# Fitting an antibody to a thioredoxin domain-containing protein

Burying a hydrophobic surface releases water favorably, but burying a charge is costly unless a partner replaces that water. An antibody Fv faces both demands at this site of helices and loops on a thioredoxin domain-containing protein from Hymenobacter.

Target: MPLTTVLPDSSPAAEATVLLVLLPPVGTAQPVRAATLAALQALQQRLGSVIRVLTVDEGSYPVVVRSFAPVDLPAFVLVRRGVELWRQQGLPEGEFIVAELLSKLAPPGAAEPAAG

Starting design: VH: EVQLQESGPSLVKPSQTLSLTCSVTGDTITFFRQSWIRKFPGNKLEYMGYISRSGSTSYHPSLKSRISITRDTSKNQYYLQLNSVTTEDTATYYCASGLSEVWGAGTTVTVSS VL: DIVLTQSPATLSVTPGDSVSLSCRASQSVKHLLHWYQQKSHESPRLLIKYAYYRDSGIPSRFSGSGSGTDFTLSINSVETEDFGMYFCQQVSRKWTTFGGGTKLEIK

Predicted starting complex, target first:
């Protein structure tokens, strides 16, 4: 799946690790949904600049959401440079989500083979 | 921005119940674990316990018989009750969220006659 | 419980020195370790989260390294504001624990 076509070209996310939050259409807005979206701001604060949290609404981007073939919505997909690193159906448990997401990244300064 | 603020009495008599409130803004308390931590006068930190996203609690073994952590999701608040306090419970009490990425400012509680 | 042993207990330095503080875990905590600064009568200030990542607003003179059981907090060119207590915390289990602390004090 060419994940680079699902992000705006001018987005800083094109050069960073992105957590895509795939959301169902707004047509069923409820207090729980609003509280859940507010939690994404708090998640972004805990991730700092290391992982950018972006929402992708099925109502606005149905082809993009379908291209991930989620079992159900909401779904979470961690992506870096077009490569999916991790995914989860439903909102994750808050206790270890930051640790788990960061665990999918190499430690800063870790050796990588030179690609030229 | 996520902010946590502790509130409650600064002085509690021995044998009474210490009751503290943590008010949370910028987050919903049902997404991350919410914890209570205390610092004793000698600068030792103790993780007292937490309430998970699901509402399940876990407590420090030394406190299990007298601690309770609860929440009110409609007020976005969670609470500490510590029964039968002694002078050894004199400490600064902090609420914290997640895996301790965010802390409140702390509130000092003295247990004294 | 996982025991965190911090060393040295006290480190006396002159501003401008570079220092390293050690935290050793009794079992592997992978990279799931936080470093805090705490001054008297203040909340703990998160410096380094998850062994490596500076929290927002933390100066670049603070850095963290290590994994598994052995971790280091480095402070390059200590400033007068840096004196105080430093704690590590493991967050690798449902139950988290703290180290006993290292006091960084002026020589």
């Amino acid at each position: 799946m060419p994940l680079t076509t699902v992000l705006p070209d001018s987005s800083p996310a094109a050069e960073a690790t992105v957590l895509l939050v795939l959301l169902p259409p707004v047509g069923t807005a409820q207090p729980v949904r609003a509280a859940t979206l507010a939690a994404l701001q708090a998640l972004q604060q805990r991730l700092g600049s290391v992982i950018r949290v972006l929402t992708v609404d099925e109502g606005s981007y149905p082809v993009v959401v379908r291209s991930f073939a989620p079992v159900d919505l909401p779904a979470f997909v961690l992506v870096r440079r077009g490569v999916e690193l991790w995914r989860q159906q439903g909102l994750p448990e808050g206790e270890f989500i930051v640790a788990e997401l960061l665990s999918k990244l190499a430690p800063p300064g870790a050796a990588e083979p030179a690609a030229g | 921005e996520v902010q946590l603020q502790e509130s409650g009495p600064s002085l509690v008599k021995p044998s009474q119940t210490l009751s503290l409130t943590c008010s949370v803004t910028g987050d919903t308390i049902t997404f991350f674990r919410q914890s209570w931590i205390r610092k004793f006068p000698g600068n030792k930190l103790e993780y007292m316990g937490y309430i998970s996203r699901s509402g399940s609690t876990s407590y420090h073994p030394s406190l299990k018989s007298r601690i309770s952590i609860t929440r009110d999701t409609s007020k976005n608040q969670y609470y500490l009750q510590l029964n039968s306090v002694t002078t050894e419970d004199t400490a600064t009490y902090y609420c914290a969220s997640g895996l301790s990425e965010v802390w409140g400012a702390g509130t000092t509680v003295t247990v004294s006659s | 419980d996982i025991v965190l042993t911090q060393s040295p207990a006290t480190l006396s330095v002159t501003p401008g020195d570079s220092v390293s503080l050690s935290c050793r875990a009794s079992q592997s905590v992978k990279h799931l370790l936080h470093w805090y600064q705490q001054k008297s009568h203040e909340s703990p200030r998160l410096l380094i989260k998850y062994a490596y990542y500076r929290d927002s607003g933390i100066p670049s003179r603070f850095s963290g390294s290590g994994s598994g059981t052995d971790f280091t907090l480095s402070i390059n060119s200590v400033e007068t504001e840096d004196f105080g207590m430093y704690f590590c915390q493991q967050v690798s289990r449902k139950w988290t624990t703290f180290g006993g602390g290292t006091k960084l004090e002026i020589k």

All structures and binding outcomes here come from computation, not measurement. Numbering is sequential along each chain. Antibody residues are labelled heavy or light, and the rest belong to the target.

## Step 1: heavy F to W at position 31, heavy Y to Q at position 50

This pair is predicted to leave binding about unchanged, so the start remains the running best. In CDR-H1, heavy W31 keeps A39, reaches L43, L91 and I97, and hydrogen-bonds to the backbone at P92 and G94. Heavy Q50 loses a faint touch on E95. The added contacts bring no evident net benefit.

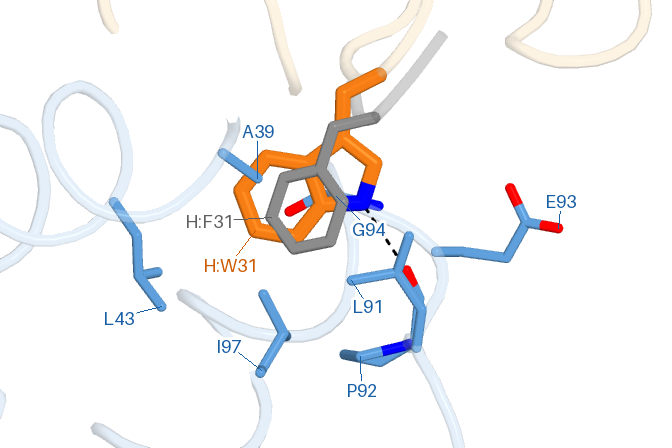
Heavy F to W at position 31 near A39, L43 and I97, with the old side chain gray, the new orange and the target blue. The close-ups each come from a single predicted structure, whose polar contacts are dashed; a bond that most other predictions lack is treated as absent in the text.

## Step 2: heavy T to V at position 28, heavy S to F at position 97

The predicted outcome is a loss of affinity, and the pair is dropped. Heavy T28 has no steady contact, whereas heavy S97 in CDR-H3 hydrogen-bonds to R46. Phenylalanine lacks that hydroxyl and may crowd the site, though the variant cannot be placed reliably.

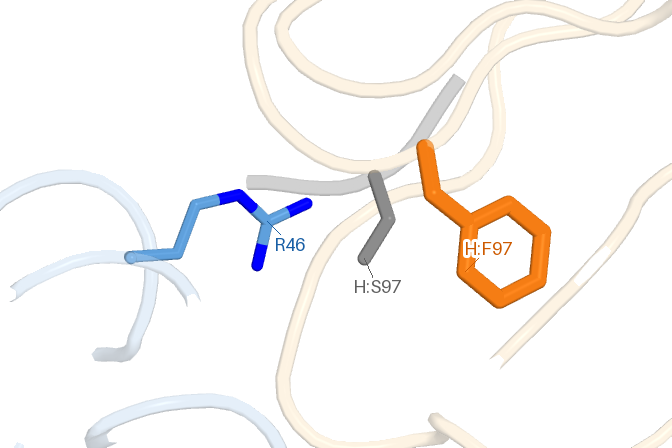
Heavy S to F at position 97, with R46.

## Step 3: heavy D to T at position 27, heavy L to P at position 99

Computed affinity falls sharply, and neither edit stays. Heavy D27 forms a salt bridge with R46, and heavy L99 rests against F96. Threonine removes the charge and proline constrains CDR-H3. Either could matter, but no dependable pose emerges.

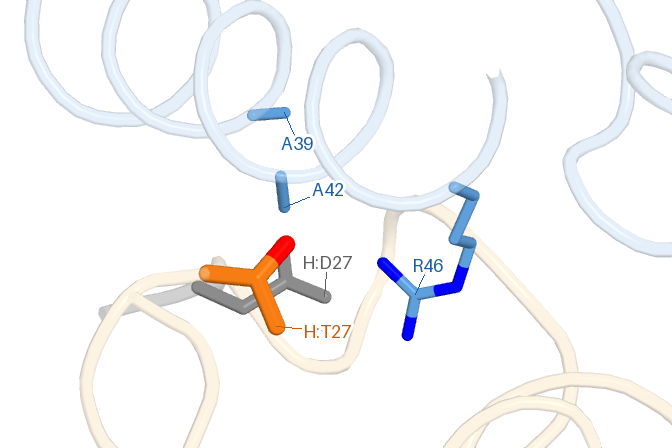
Heavy D to T at position 27, overlaid on the earlier pose, with A42 and R46.

## Step 4: heavy V to L at position 102, light H to W at position 31

The computational call is little difference, so the start stands. Heavy L102 adds Q45 to its R46 contact. In CDR-L1, light W31 extends from S103 to L102 and P108, while light Y52 loses P107. Extra bulk offers no clear gain here.

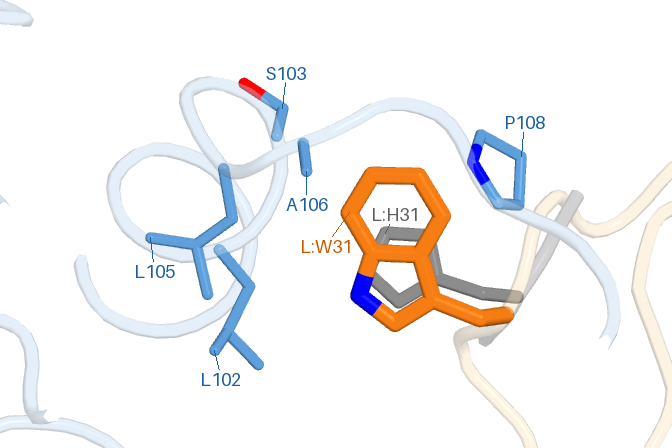
Light H to W at position 31, with the old binder overlaid on the new pose, near L102, S103 and P108.

## Step 5: heavy R to N at position 53, light T to S at position 96

This variant is predicted to bind more readily and becomes the running best. In CDR-H2, heavy R53 merely lies against E93, whereas heavy N53 hydrogen-bonds to it and, through its own backbone, to E95. Heavy F31 gains L91, G94 and I97. Light position 96 has no steady contact either way, suggesting, without proof, that the new hydrogen bonds matter more.

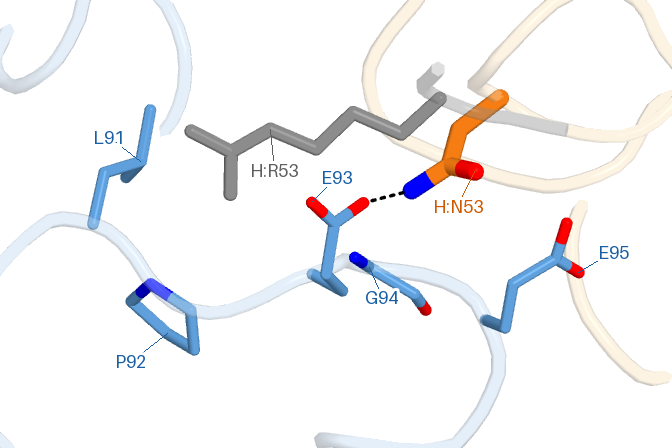
Heavy R to N at position 53, with E93 and E95.

## Step 6: heavy S to R at position 52, light K to E at position 49

These edits greatly weaken predicted binding and are discarded. Heavy S52 only grazes E95, while light K49, a framework residue, donates a hydrogen bond to the R46 backbone. Glutamate cannot do so, and arginine may be too bulky. With the pose uncertain, both explanations are tentative.

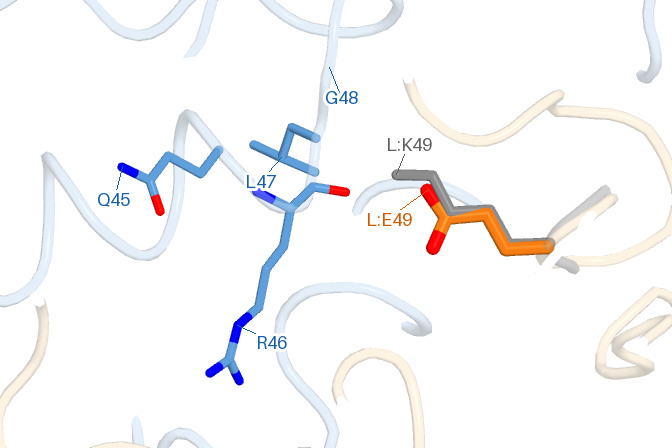
Light K to E at position 49, with Q45 and R46.

## Step 7: heavy D to R at position 27, heavy F to Y at position 31

A large loss of affinity is predicted, so the running best stands. The antibody docks differently: heavy R27 has no salt bridge and only brushes Q45, and heavy Y31 leaves A39, L91 and I97 for Q41, A42 and Q45. Repulsion between heavy R27 and R46 is a plausible cause.

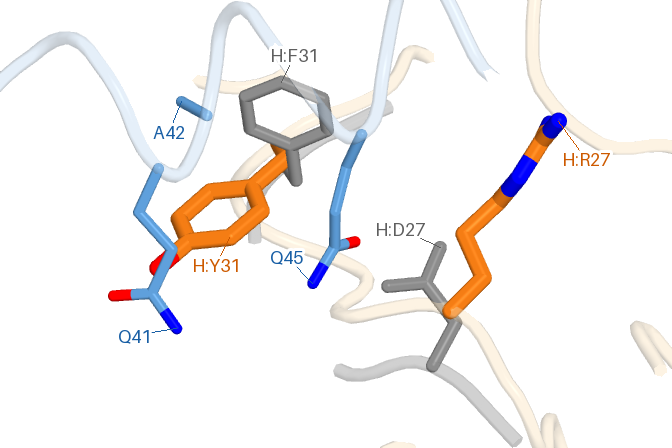
Heavy F to Y at position 31 and D to R at position 27, with the old binder overlaid on the new pose, near Q41, A42 and Q45.

## Step 8: heavy N to K at position 53, light H to N at position 31

Modelled affinity increases, and both edits carry forward. Heavy K53 keeps the backbone bond to E95, lies along that residue and hydrogen-bonds to the E93 backbone. Lysine plausibly suits this acidic loop, though charge alone cannot explain it, since the original arginine is also positive. Light N31 loosens the S103 contact, heavy F31 gains A38 and A42, and heavy V2 lets go.

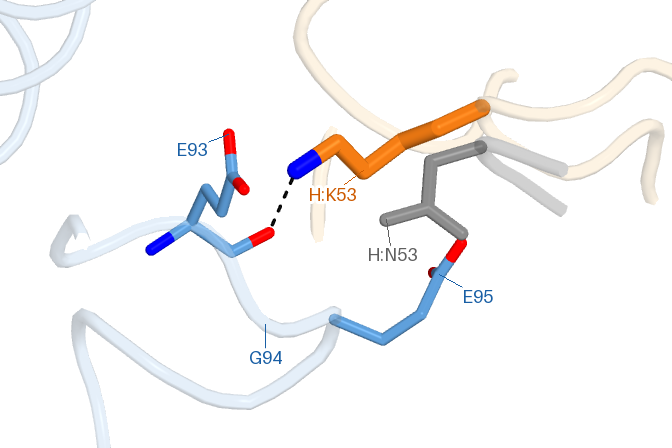
Heavy N to K at position 53, with E93, G94 and E95.

## Step 9: heavy R to H at position 33, heavy S to D at position 52

The prediction is much weaker binding, and the pair is dropped. Heavy R33 in CDR-H1 has a salt bridge with E95, which the shorter, mostly neutral histidine only touches. Heavy D52 brings negative charge near that loop without a steady contact. Heavy K53 switches to a salt bridge with E93, apparently without compensating.

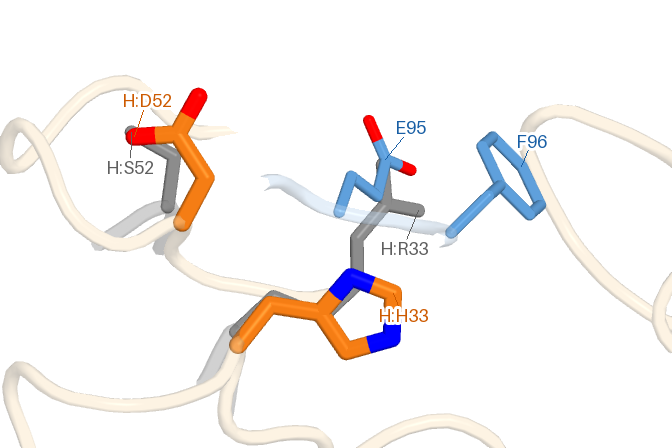
Heavy R to H at position 33 and S to D at position 52, with E95 and F96.

## Step 10: heavy F to G at position 31, light N to H at position 31

This variant is expected to bind far less readily and is set aside. Glycine removes the ring covering A38, A39 and A42, and heavy F32 also loses A42. Light H31 regains S103. Since earlier running bests carry that histidine, the missing ring seems the larger cost.

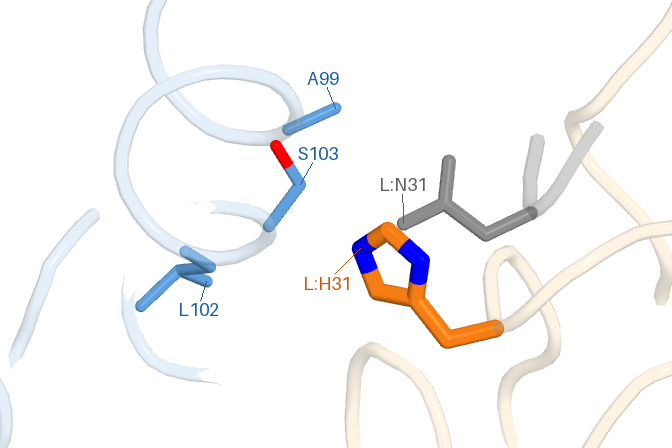
Light N to H at position 31, with A99, L102 and S103.

## Step 11: heavy F to W at position 32, light Y to R at position 52

Predicted binding improves, giving a new running best. Heavy W32 keeps A42 and R46 and adds L43 and V98, so its larger ring probably fills the space between the helices better. In CDR-L2, light R52 trades P107 and P108 for A106. Heavy G26 and light Y53 gain hydrogen bonds to Q45 and the L102 backbone, respectively. Neither edit can be credited alone.

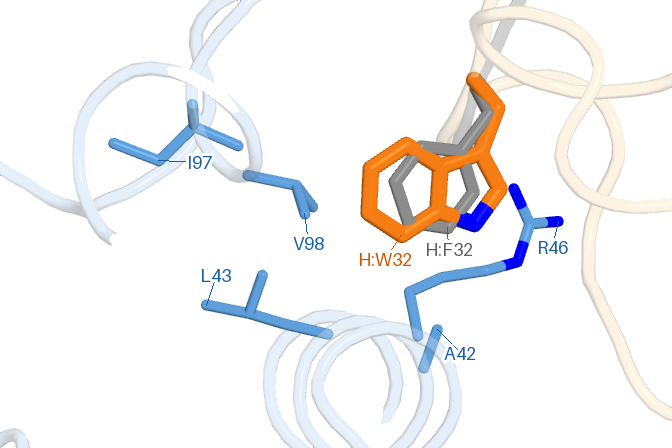
Heavy F to W at position 32, with A42, L43, R46 and V98.

## Step 12: heavy D to S at position 27, heavy S to P at position 97

The predicted outcome is lower affinity, and neither edit stays. R46 loses both its salt bridge with heavy D27 and its hydrogen bond with heavy S97, and now lies near the like charge of heavy K53. Heavy W32 slips off L43 and V98, suggesting that the polar network also supports packing.

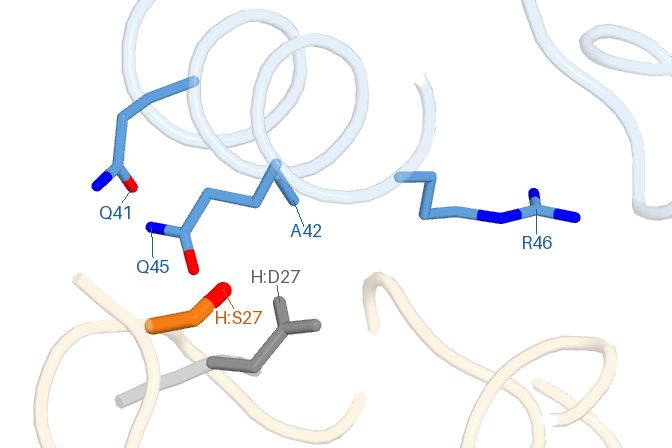
Heavy D to S at position 27, with A42, Q45 and R46.

## Step 13: heavy K to A at position 53, light R to Y at position 52

Computed affinity drops steeply, so the running best stands. Heavy A53 keeps the backbone bond to E95 but no longer packs against it. Light Y52 returns to P107 and P108, and the pose shifts. The backbone bond survives without lysine, so the lost side chain may matter, as may the reversion.

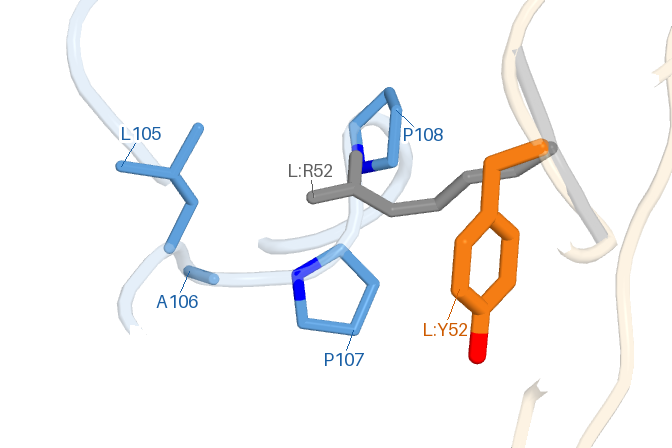
Light R to Y at position 52, with A106, P107 and P108.

## Step 14: heavy W to D at position 32, light N to T at position 31

The computational call is far weaker binding, and the pair is discarded. In a shifted pose, heavy D32 abandons the tryptophan's helical contacts for G94 and E95, and heavy D27 loses its salt bridge. Light T31 sheds only faint contacts. A small carboxylate is probably a poor substitute against L43 and V98.

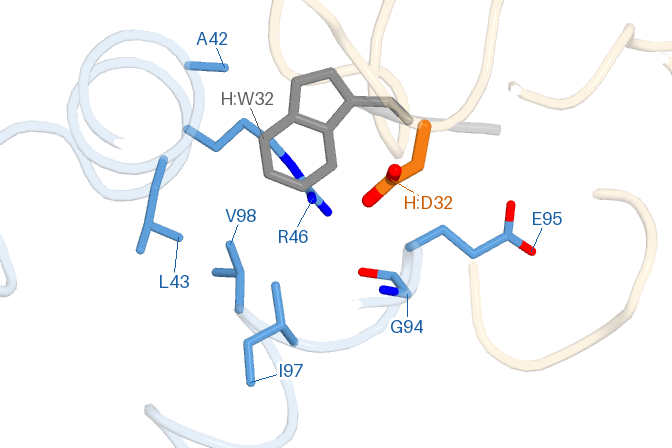
Heavy W to D at position 32, with L43, R46, E95 and V98.

## Step 15: heavy S to N at position 52, heavy E to R at position 101

This variant is predicted to bind much less readily and is dropped. Heavy S52 only skims E95, but heavy E101 in CDR-H3 forms a salt bridge with R46. Reversing that charge probably turns attraction into repulsion, although no reliable pose confirms it.

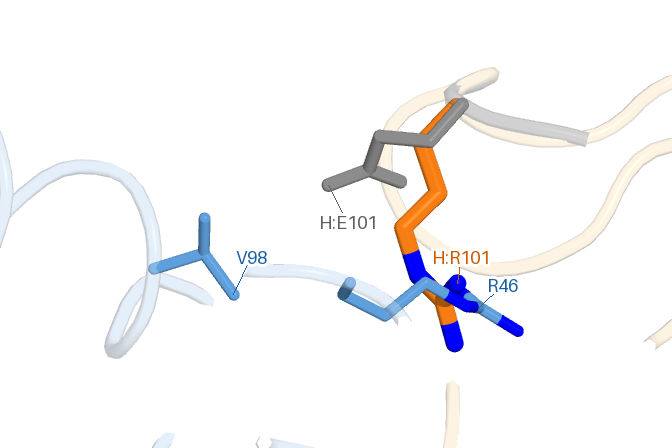
Heavy E to R at position 101, overlaid on the earlier pose, with R46 and V98.

## The resulting design

The best design comes from step 11 and carries heavy W32 and K53 with light N31, R52 and S96. Its modelled interface is confident, and its predicted binding far exceeds that of the start.

Final design: VH: EVQLQESGPSLVKPSQTLSLTCSVTGDTITFWRQSWIRKFPGNKLEYMGYISKSGSTSYHPSLKSRISITRDTSKNQYYLQLNSVTTEDTATYYCASGLSEVWGAGTTVTVSS VL: DIVLTQSPATLSVTPGDSVSLSCRASQSVKNLLHWYQQKSHESPRLLIKYARYRDSGIPSRFSGSGSGTDFTLSINSVETEDFGMYFCQQVSRKWSTFGGGTKLEIK

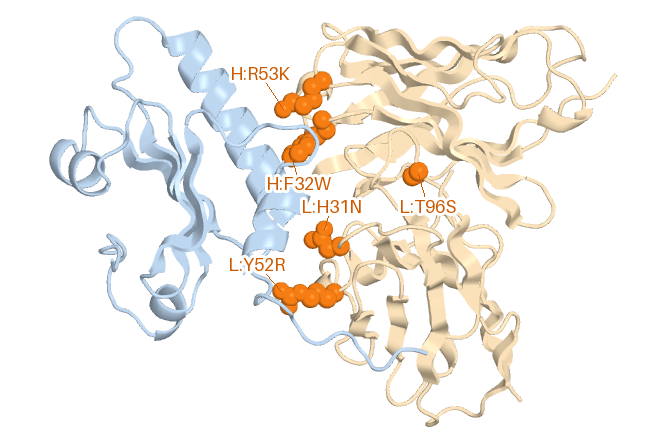
The final complex, with the target pale blue, the antibody pale orange and changed side chains as orange spheres.

## What this target wants

The predictions favor surrounding R46 with acids at heavy 27 and 101, a small hydroxyl at heavy 97, and light K49 donating to its backbone. The helical face from A38 to L43, with V98, suits aromatic rings at heavy 31 and 32, best as phenylalanine and tryptophan. The acidic loop at E93 and E95 suits heavy R33 and K53. Heavy L99 and light L32, Y50 and Y53 cover the hydrophobic stretch from F96 to L102.

Because edits come in pairs, individual preferences remain inferences. The predictions argue against removing R46's partners, placing positive charge beside it, stripping either CDR-H1 ring, or enlarging heavy S52. Added contacts alone do not ensure better predicted binding.